# Nanobody variants against a SnoaL-like domain-containing protein

Target, a SnoaL-like domain-containing protein: MSDAVTDYDHLLRSNLNRVFNERDPAKREAAIAELFVETPVMFEPTDIVQGRDAISQVAGQLLQKFGADFAFVPIATAVGHHGLARLAWQAGPRGGPVAVTGADVAEIVDGRIARLWVLLDPPT

Starting nanobody, numbered sequentially: EVQLVESGGGLVQPGRSLTLSCAASGFSRVNTFIGWYRQAPGKQRELVAAILNGRALYADSVKGRFTISRDNAKNSIYLQMNSLRPEDTALYYCAALPFGGTRDYWGQGTQVTVSS

Computed backbone of the complex, before any changes:
């Protein structure tokens, strides 16, 4: 079922905060079940991540690698239409330097993320 | 060919300094964490210090005491460890960890022991 109006900003911000900033696997997995379709795909620069469980594992591993204070922060309101949305973000230690910037680009089906592209900006 | 070879570990007294070196080559530095992780017996490996896109990042436990630096001409990463404490005792690994990638590269580790 298509929706006529999706709050793209709320959806993509919820993904950053409740999935990619969430270190508790049970909370992260519950959020994925709410925010993602049953068989989502996430495209990273060097990998394709298929399925809810794999997305949860990648998010947890990423947070574990980069330290307890590492977080993603949105840097603009998301924009979207016709089931495609983009949210720009920055990442690094909370209160510390910005280490990387990028964007999430998502395909939305029935109010849930079906495909998610993680785009990394070149360093400046 | 990826190379990550650590050196500079040893036994030192509390309050003293050590410098760790890592010969680090053969991988893309774009959006890649390169730096130092440590693992004490019975504990999980943890970030100590890394450089990502020219920005140094530090664990809270080492801020103000440790400094990471890079010499691109020598393909080397250094960790200056000052005011060492017994809780800094660990096996220190040089690592290259691409952001968003699945291929991680780890050195074999160099032991740092801080004891009187």
């Amino acid at each position: 079922m298509s929706d006529a109006v999706t709050d793209y900003d709320h959806l993509l911000r919820s993904n950053l905060n409740r999935v990619f900033n969430e270190r508790d696997p049970a909370k992260r997995e519950a959020a994925i079940a709410e925010l993602f379709v049953e068989t989502p795909v996430m495209f990273e620069p060097t990998d394709i991540v298929q399925g809810r469980d794999a997305i949860s594992q990648v998010a947890g591993q990423l947070l574990q690698k980069f330290g307890a204070d590492f977080a993603f922060v949105p840097i603009a309101t998301a924009v979207g239409h016709h089931g495609l949305a983009r949210l720009a973000w920055q990442a690094g230690p909370r209160g510390g330097p910005v280490a990387v910037t990028g964007a999430d680009v998502a395909e939305i089906v029935d109010g849930r993320i079906a495909r998610l592209w993680v785009l990394l900006d070149p360093p400046t | 060919e990826v190379q990550l070879v650590e050196s500079g570990g040893g036994l030192v007294q509390p309050g003293r300094s050590l410098t760790l070196s890592c010969a680090a080559s053969g991988f893309s530095r774009v959006n890649t964490f390169i730096g130092w992780y440590r693992q004490a017996p019975g504990k999980q490996r943890e970030l100590v210090a890394a450089i990502l896109n020219g920005r140094a990042l530090y664990a809270d436990s080492v801020k103000g005491r440790f400094t990471i630096s890079r010499d691109n001409a020598k393909n080397s990463i250094y960790l200056q460890m000052n005011s060492l404490r017994p809780e800094d005792t660990a096996l220190y690994y040089c690592a290259a960890l691409p952001f968003g990638g699945t291929r991680d590269y780890w050195g074999q580790g160099t032991q740092v022991t801080v004891s009187s």

All structures and binding outcomes here are computed, and none comes from an experiment.

## L57M

Binder Leu57, in CDR2, rests against target Pro93 and Ala99. The predictions suggest that L57M probably makes no real difference to affinity. Methionine touches the same residues, so either nonpolar side chain appears adequate. The starting design remains the parent sequence.

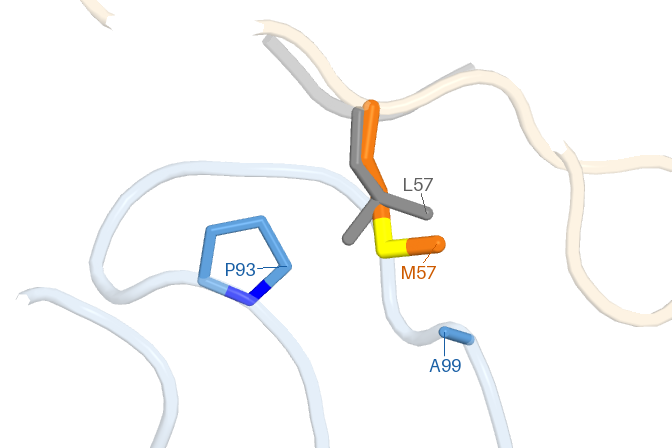
L57M beside target Pro93 and Ala99, with the old side chain gray, the new one orange and target residues blue. Each close-up shows one of several predicted models, with close polar atoms joined by dashes; the text goes by what most predictions agree on, which may be fewer bonds.

## N53W

Binder Asn53, in CDR2, hydrogen-bonds to the backbone of target Ala99 and touches Pro123. Relative to the parent sequence, N53W makes the predicted interaction far weaker. The candidate cannot be placed reliably on the target, perhaps because the bulky indole neither fits nor reproduces the amide's bond. Asn53 stays.

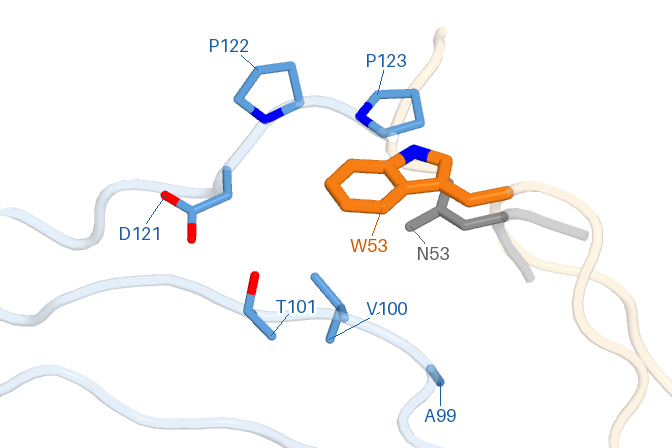
N53W with target Ala99 to Thr101 and Asp121 to Pro123.

## V30I

Binder Val30, in CDR1, lies against target Pro123. The V30I variant is expected to bind about as tightly as the parent sequence. Isoleucine meets the same proline, and its extra carbon apparently adds little. Val30 is retained.

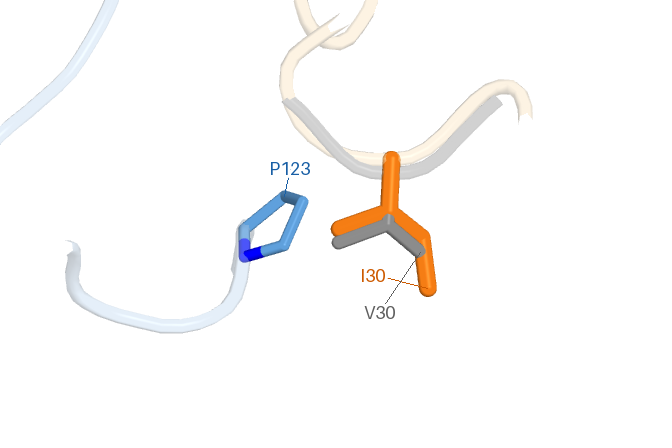
V30I next to target Pro123.

## N31Y/N53W/G100Y

Binder Asn31, in CDR1, touches target Leu120 and hydrogen-bonds to the Asp121 backbone. Binder Asn53 engages target Ala99 and Pro123, while CDR3 Gly100 grazes target Glu44, Pro45 and Thr46. With N31Y/N53W/G100Y, computed affinity worsens greatly, and no dependable binding mode emerges. N53W alone does likewise, so the tyrosines cannot be judged. None of these edits is kept.

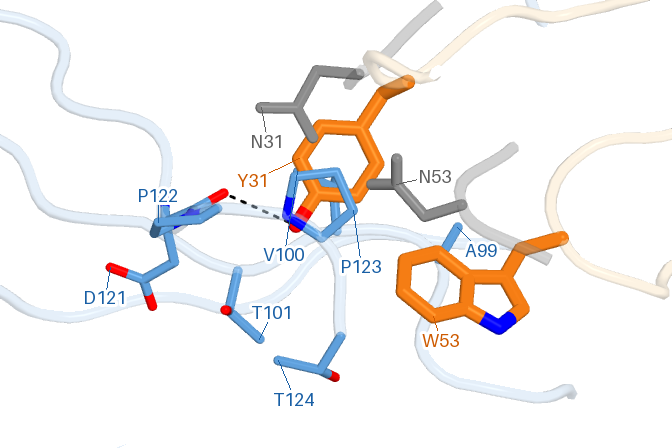
N31Y and N53W with target Ala99 to Thr101 and Asp121 to Thr124.

## F33L/F99L

Binder Phe33, in CDR1, contacts target Phe66 and Phe70. Binder Phe99, in CDR3, meets both of these, along with target Leu62, Phe72, Trp89, Val100 and Leu120. For F33L/F99L, the predictions point to a large gain in affinity, and this candidate becomes the parent sequence.

Leu33 now touches target Lys65 and Phe66, and Leu99 touches target Phe66 and Val100. In CDR2, Arg55 gains a hydrogen bond to the target Val98 backbone and contact with Ala99, while Leu57 reaches target Phe70. Smaller hydrophobic side chains may let the binder settle better against this nonpolar patch, although neither edit can be credited alone.

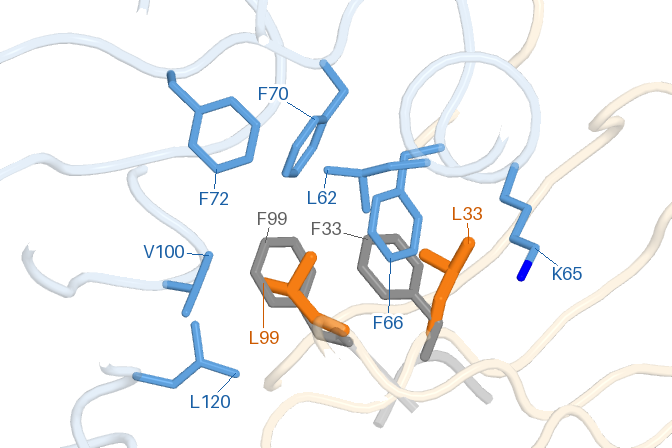
F33L and F99L among target Leu62, Lys65, Phe66, Phe70, Phe72, Val100 and Leu120.

## N31S

N31S shortens the binder asparagine that contacts target Leu120 and bonds to the Asp121 backbone. Compared with the parent sequence, the modelled interaction is far weaker. Serine only skims target Asp121 and Pro123, and binder Leu99 loses target Val100. The hydroxyl probably cannot reach far enough to preserve the bond, and Asn31 stays.

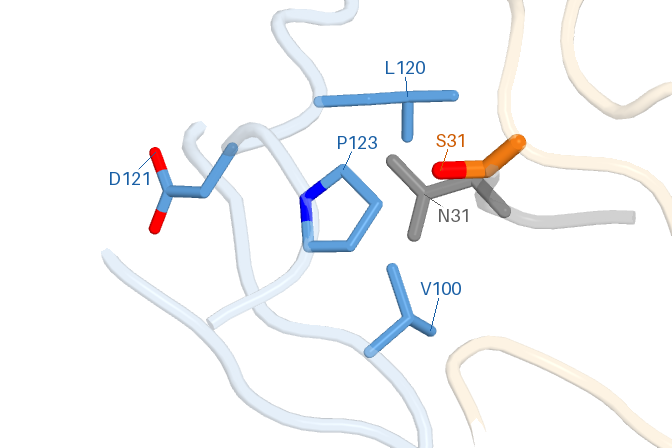
N31S near target Val100, Leu120, Asp121 and Pro123.

## Y58W/G100K

Binder Tyr58, in CDR2, has no consistent target partner, and binder Gly100 brushes target Glu44 to Thr46. The Y58W/G100K variant is predicted to bind far less tightly than the parent sequence and is set aside.

Trp58 also lacks a steady partner, whereas Lys100 forms a salt bridge with target Glu44 and touches Pro45 and Leu120. These added contacts do not explain the loss. The loop may need glycine's flexibility, but the tryptophan could also be responsible.

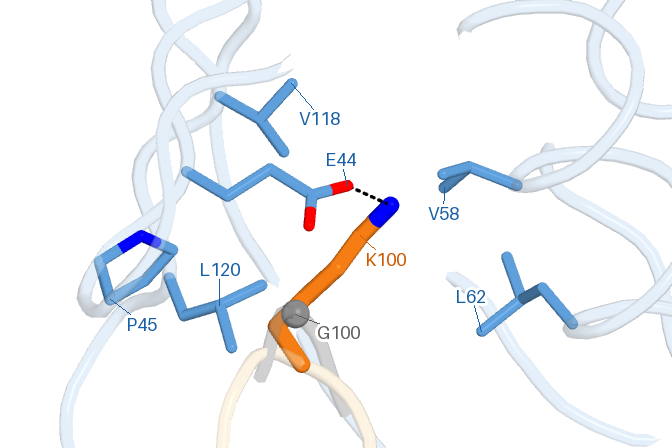
G100K with surrounding target residues, including Glu44, Pro45 and Leu120.

## N53R

Binder Asn53 bonds to the target Ala99 backbone and leans on Pro123. With N53R, predicted affinity worsens. Arginine contacts target Val100 and Pro123 and bonds to the Asp121 backbone instead. Meanwhile, binder Asn31 loses its own bond to that backbone, and binder Leu99 loses target Val100. The long side chain seems to compete with its neighbors, and the edit is dropped.

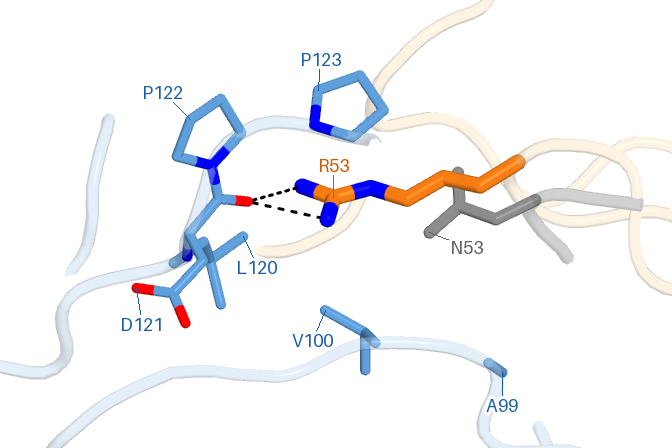
N53R alongside target Ala99, Val100 and Leu120 to Pro123.

## N31D/L99I

Binder Asn31 engages target Leu120 and Asp121, and binder Leu99 sits against target Phe66 and Val100. The predictions indicate a large loss in affinity for N31D/L99I, so the parent sequence stands.

Asp31 makes only glancing contact with target Pro45 and Leu120, while Ile99 touches target Phe66 and Leu120. Binder Leu57 loses target Phe70, and binder Lys63 loses its salt bridge to target Asp69. Aspartate lacks the amide's hydrogen-bond donor, a plausible cause, though isoleucine's different branching may contribute.

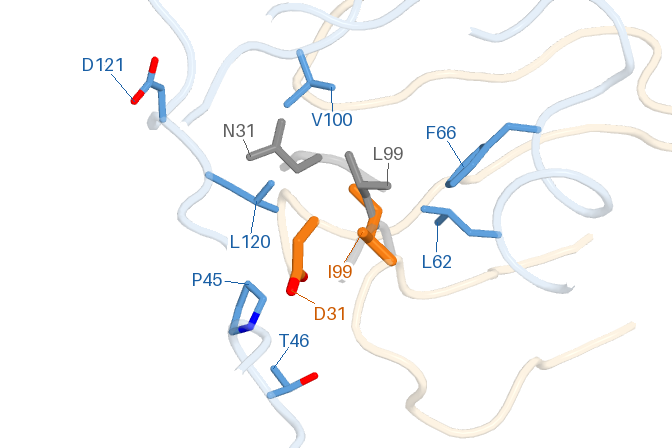
N31D and L99I amid target residues including Pro45, Phe66, Val100, Leu120 and Asp121.

## G101L

Binder Gly101, in CDR3, makes marginal contact with target Thr46. Relative to the parent sequence, G101L weakens the computed interaction. Leucine reaches target Glu44, Asp47 and Val58, and the binder Pro98 backbone gains a bond to target Lys65. Covering acidic groups with a nonpolar side chain may cost more than these contacts return, as may stiffening the loop. Gly101 remains.

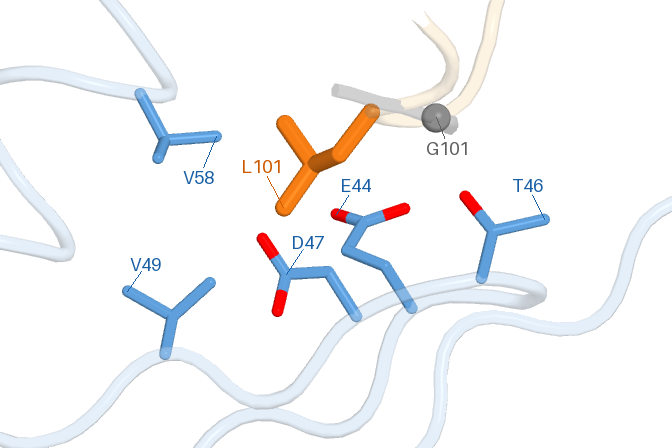
G101L with target Glu44, Thr46, Asp47, Val49 and Val58.

## R55A

Binder Arg55, in CDR2, touches target Pro97 and Ala99 and bonds to the Val98 backbone. The R55A variant is expected to bind more tightly than the parent sequence and replaces it. Alanine gives up the bond but keeps the nonpolar contacts. The bond may not repay the cost of immobilizing and partly desolvating a long, charged side chain.

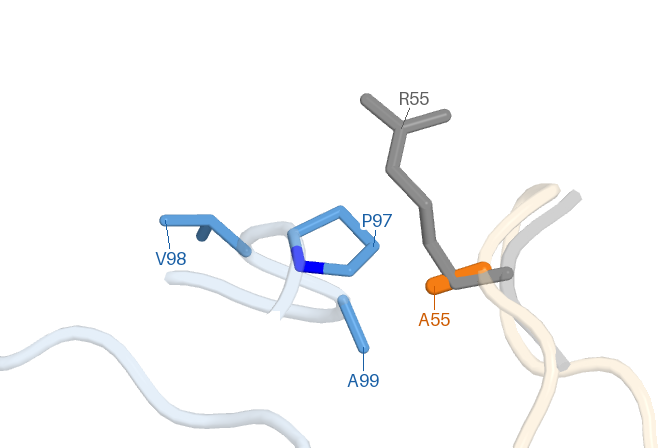
R55A beside target Pro97, Val98 and Ala99.

## V30K/L33D/A55R

In the binder, Val30 touches target Pro123, Leu33 touches target Lys65 and Phe66, and Ala55 touches target Pro97 and Ala99. With V30K/L33D/A55R, modelled affinity falls sharply, and the candidate is discarded.

Neither Lys30 nor Asp33 holds a stable target contact. Arg55 recovers its bond to target Val98, but binder Asn31 loses its bond to target Asp121. Placing charges at nonpolar contact sites probably adds to the cost of restoring arginine, though the individual shares are unknown.

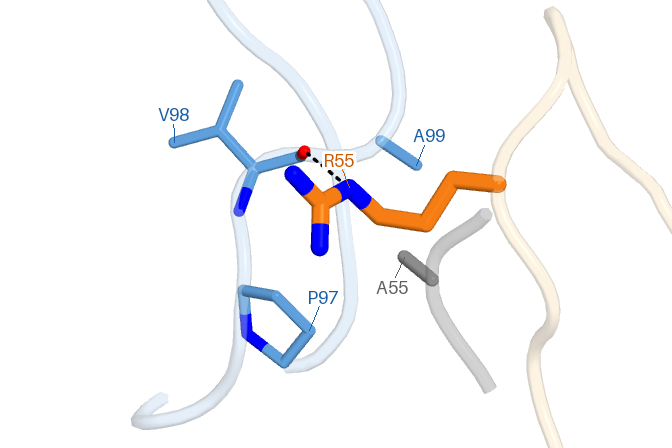
A55R beside target Pro97, Val98 and Ala99.

## L97V

Binder Leu97, in CDR3, lies along target Lys65. The predictions suggest a probable gain in affinity for L97V, which is carried forward. Valine contacts both target Lys65 and Phe66. Binder Leu47, Leu52 and Leu99 gain contact with target Phe66, Val100 and Leu62, respectively, while binder Gly100 and Thr102 lose their hydrogen bonds to target Thr46. The shorter side chain may permit closer hydrophobic packing that outweighs those bonds.

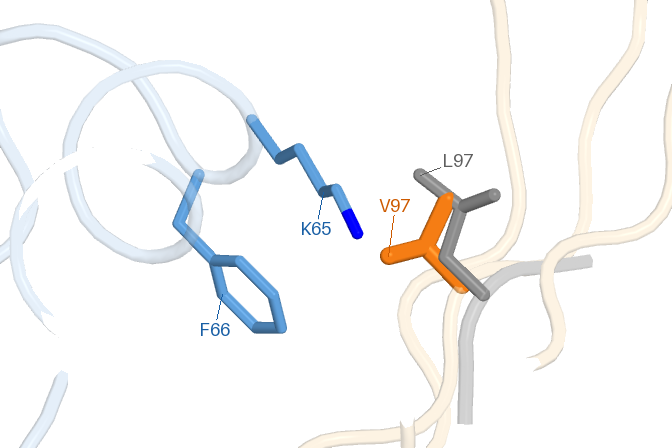
L97V next to target Lys65 and Phe66.

## N31F

N31F replaces the binder amide that touches target Leu120 and bonds to the Asp121 backbone. Against the parent sequence, the predicted interaction is much weaker. The ring contacts target Val100, Leu120, Asp121 and Pro123 but cannot form the bond, and binder Leu52 and Asn53 lose target Val100 and Pro123, respectively. Together with N31S, this suggests that the site needs a well-placed amide. Asn31 is kept.

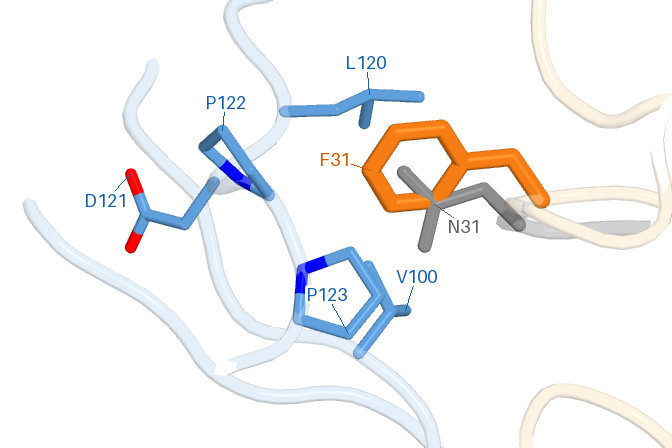
N31F with target Val100 and Leu120 to Pro123.

## A56I/Y58Q/T102A

Binder Ala56 and Tyr58, in CDR2, lightly brush target Pro93 and Asp69, respectively, and CDR3 Thr102 rests on target Asp47. The A56I/Y58Q/T102A variant is predicted to bind more tightly and becomes the parent sequence.

Ile56 and Gln58 remain peripheral, while the backbones of binder Ala102 and Gly100 bond to target Thr46. Framework Gln44 gains contact with target Gln64, although some packing is lost elsewhere and binder Asp60 approaches the like-charged target Asp69. A better-seated CDR3 could explain the gain, but no edit is tested alone.

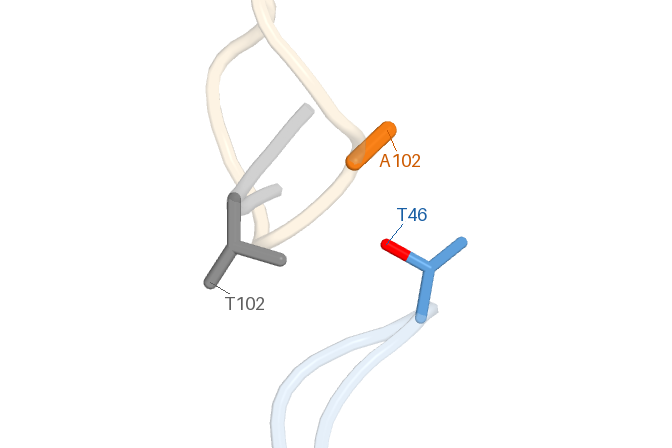
T102A near target Thr46, with the previous binder superimposed on the new pose.

## L52M/L57K/V97Q

Binder Leu52, in CDR2, contacts target Phe66, Ala99 and Val100. Binder Leu57 meets target Phe70 and Pro93, and binder Val97 meets target Lys65 and Phe66. With L52M/L57K/V97Q, computed affinity worsens greatly, and the parent sequence is retained. The pose is too uncertain to assign contacts. Lysine and glutamine plausibly suit these nonpolar sites poorly, but their effects cannot be separated from methionine's.

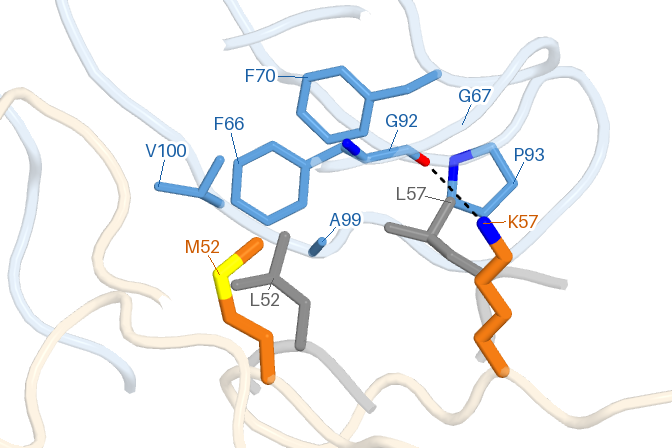
L52M and L57K among target residues including Phe66, Phe70, Pro93, Ala99 and Val100.

## F33L/R55A/A56I/Y58Q/L97V/F99L/T102A

The best design overall carries these edits and is predicted to bind far more tightly than the starting nanobody, with a confidently modelled interface.

Final sequence: EVQLVESGGGLVQPGRSLTLSCAASGFSRVNTLIGWYRQAPGKQRELVAAILNGAILQADSVKGRFTISRDNAKNSIYLQMNSLRPEDTALYYCAAVPLGGARDYWGQGTQVTVSS

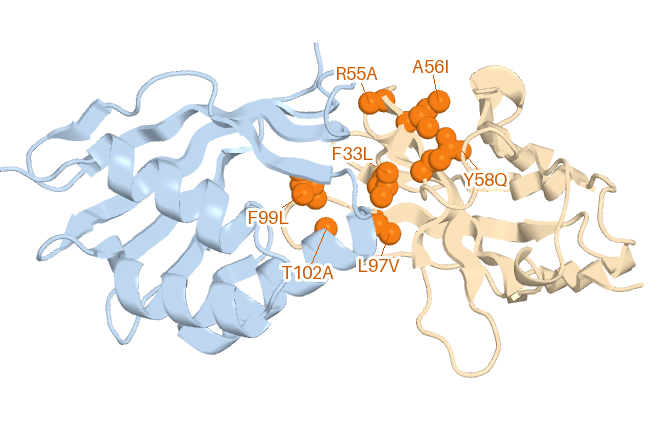
The final complex, with the target pale blue, the binder pale orange and side chains that differ from the start as orange spheres.

## What the predictions favor

The predictions favor moderately sized aliphatic side chains against the target's hydrophobic surface around Leu62, Phe66, Phe70 and Val100. Binder Leu33, Leu52, Leu57, Val97 and Leu99 cover this surface. Paired leucines at 33 and 99 are preferred to paired phenylalanines, and valine to leucine at 97. Alanine is preferred to arginine at binder position 55, while methionine at 57 and isoleucine at 30 are tolerated in the starting design.

Around this core, the favored designs hydrogen-bond to the target backbone, with binder Asn31 reaching target Asp121, binder Asn53 reaching target Ala99, and the unvaried framework Tyr37 reaching target Lys65. Small CDR3 residues at 100 to 102 lie beside target Thr46. Binder Asp104 and Lys63 form salt bridges with target Lys65 and Asp69, respectively, though their contributions are untested.

The predictions argue against replacing either asparagine or putting leucine at binder position 101. With less certainty, because the edits come in combination, they also disfavor bulk at binder position 100 and charged or polar groups at the hydrophobic sites. Extra contacts alone are a poor guide, since several larger side chains touch more of the target yet lower the predicted affinity.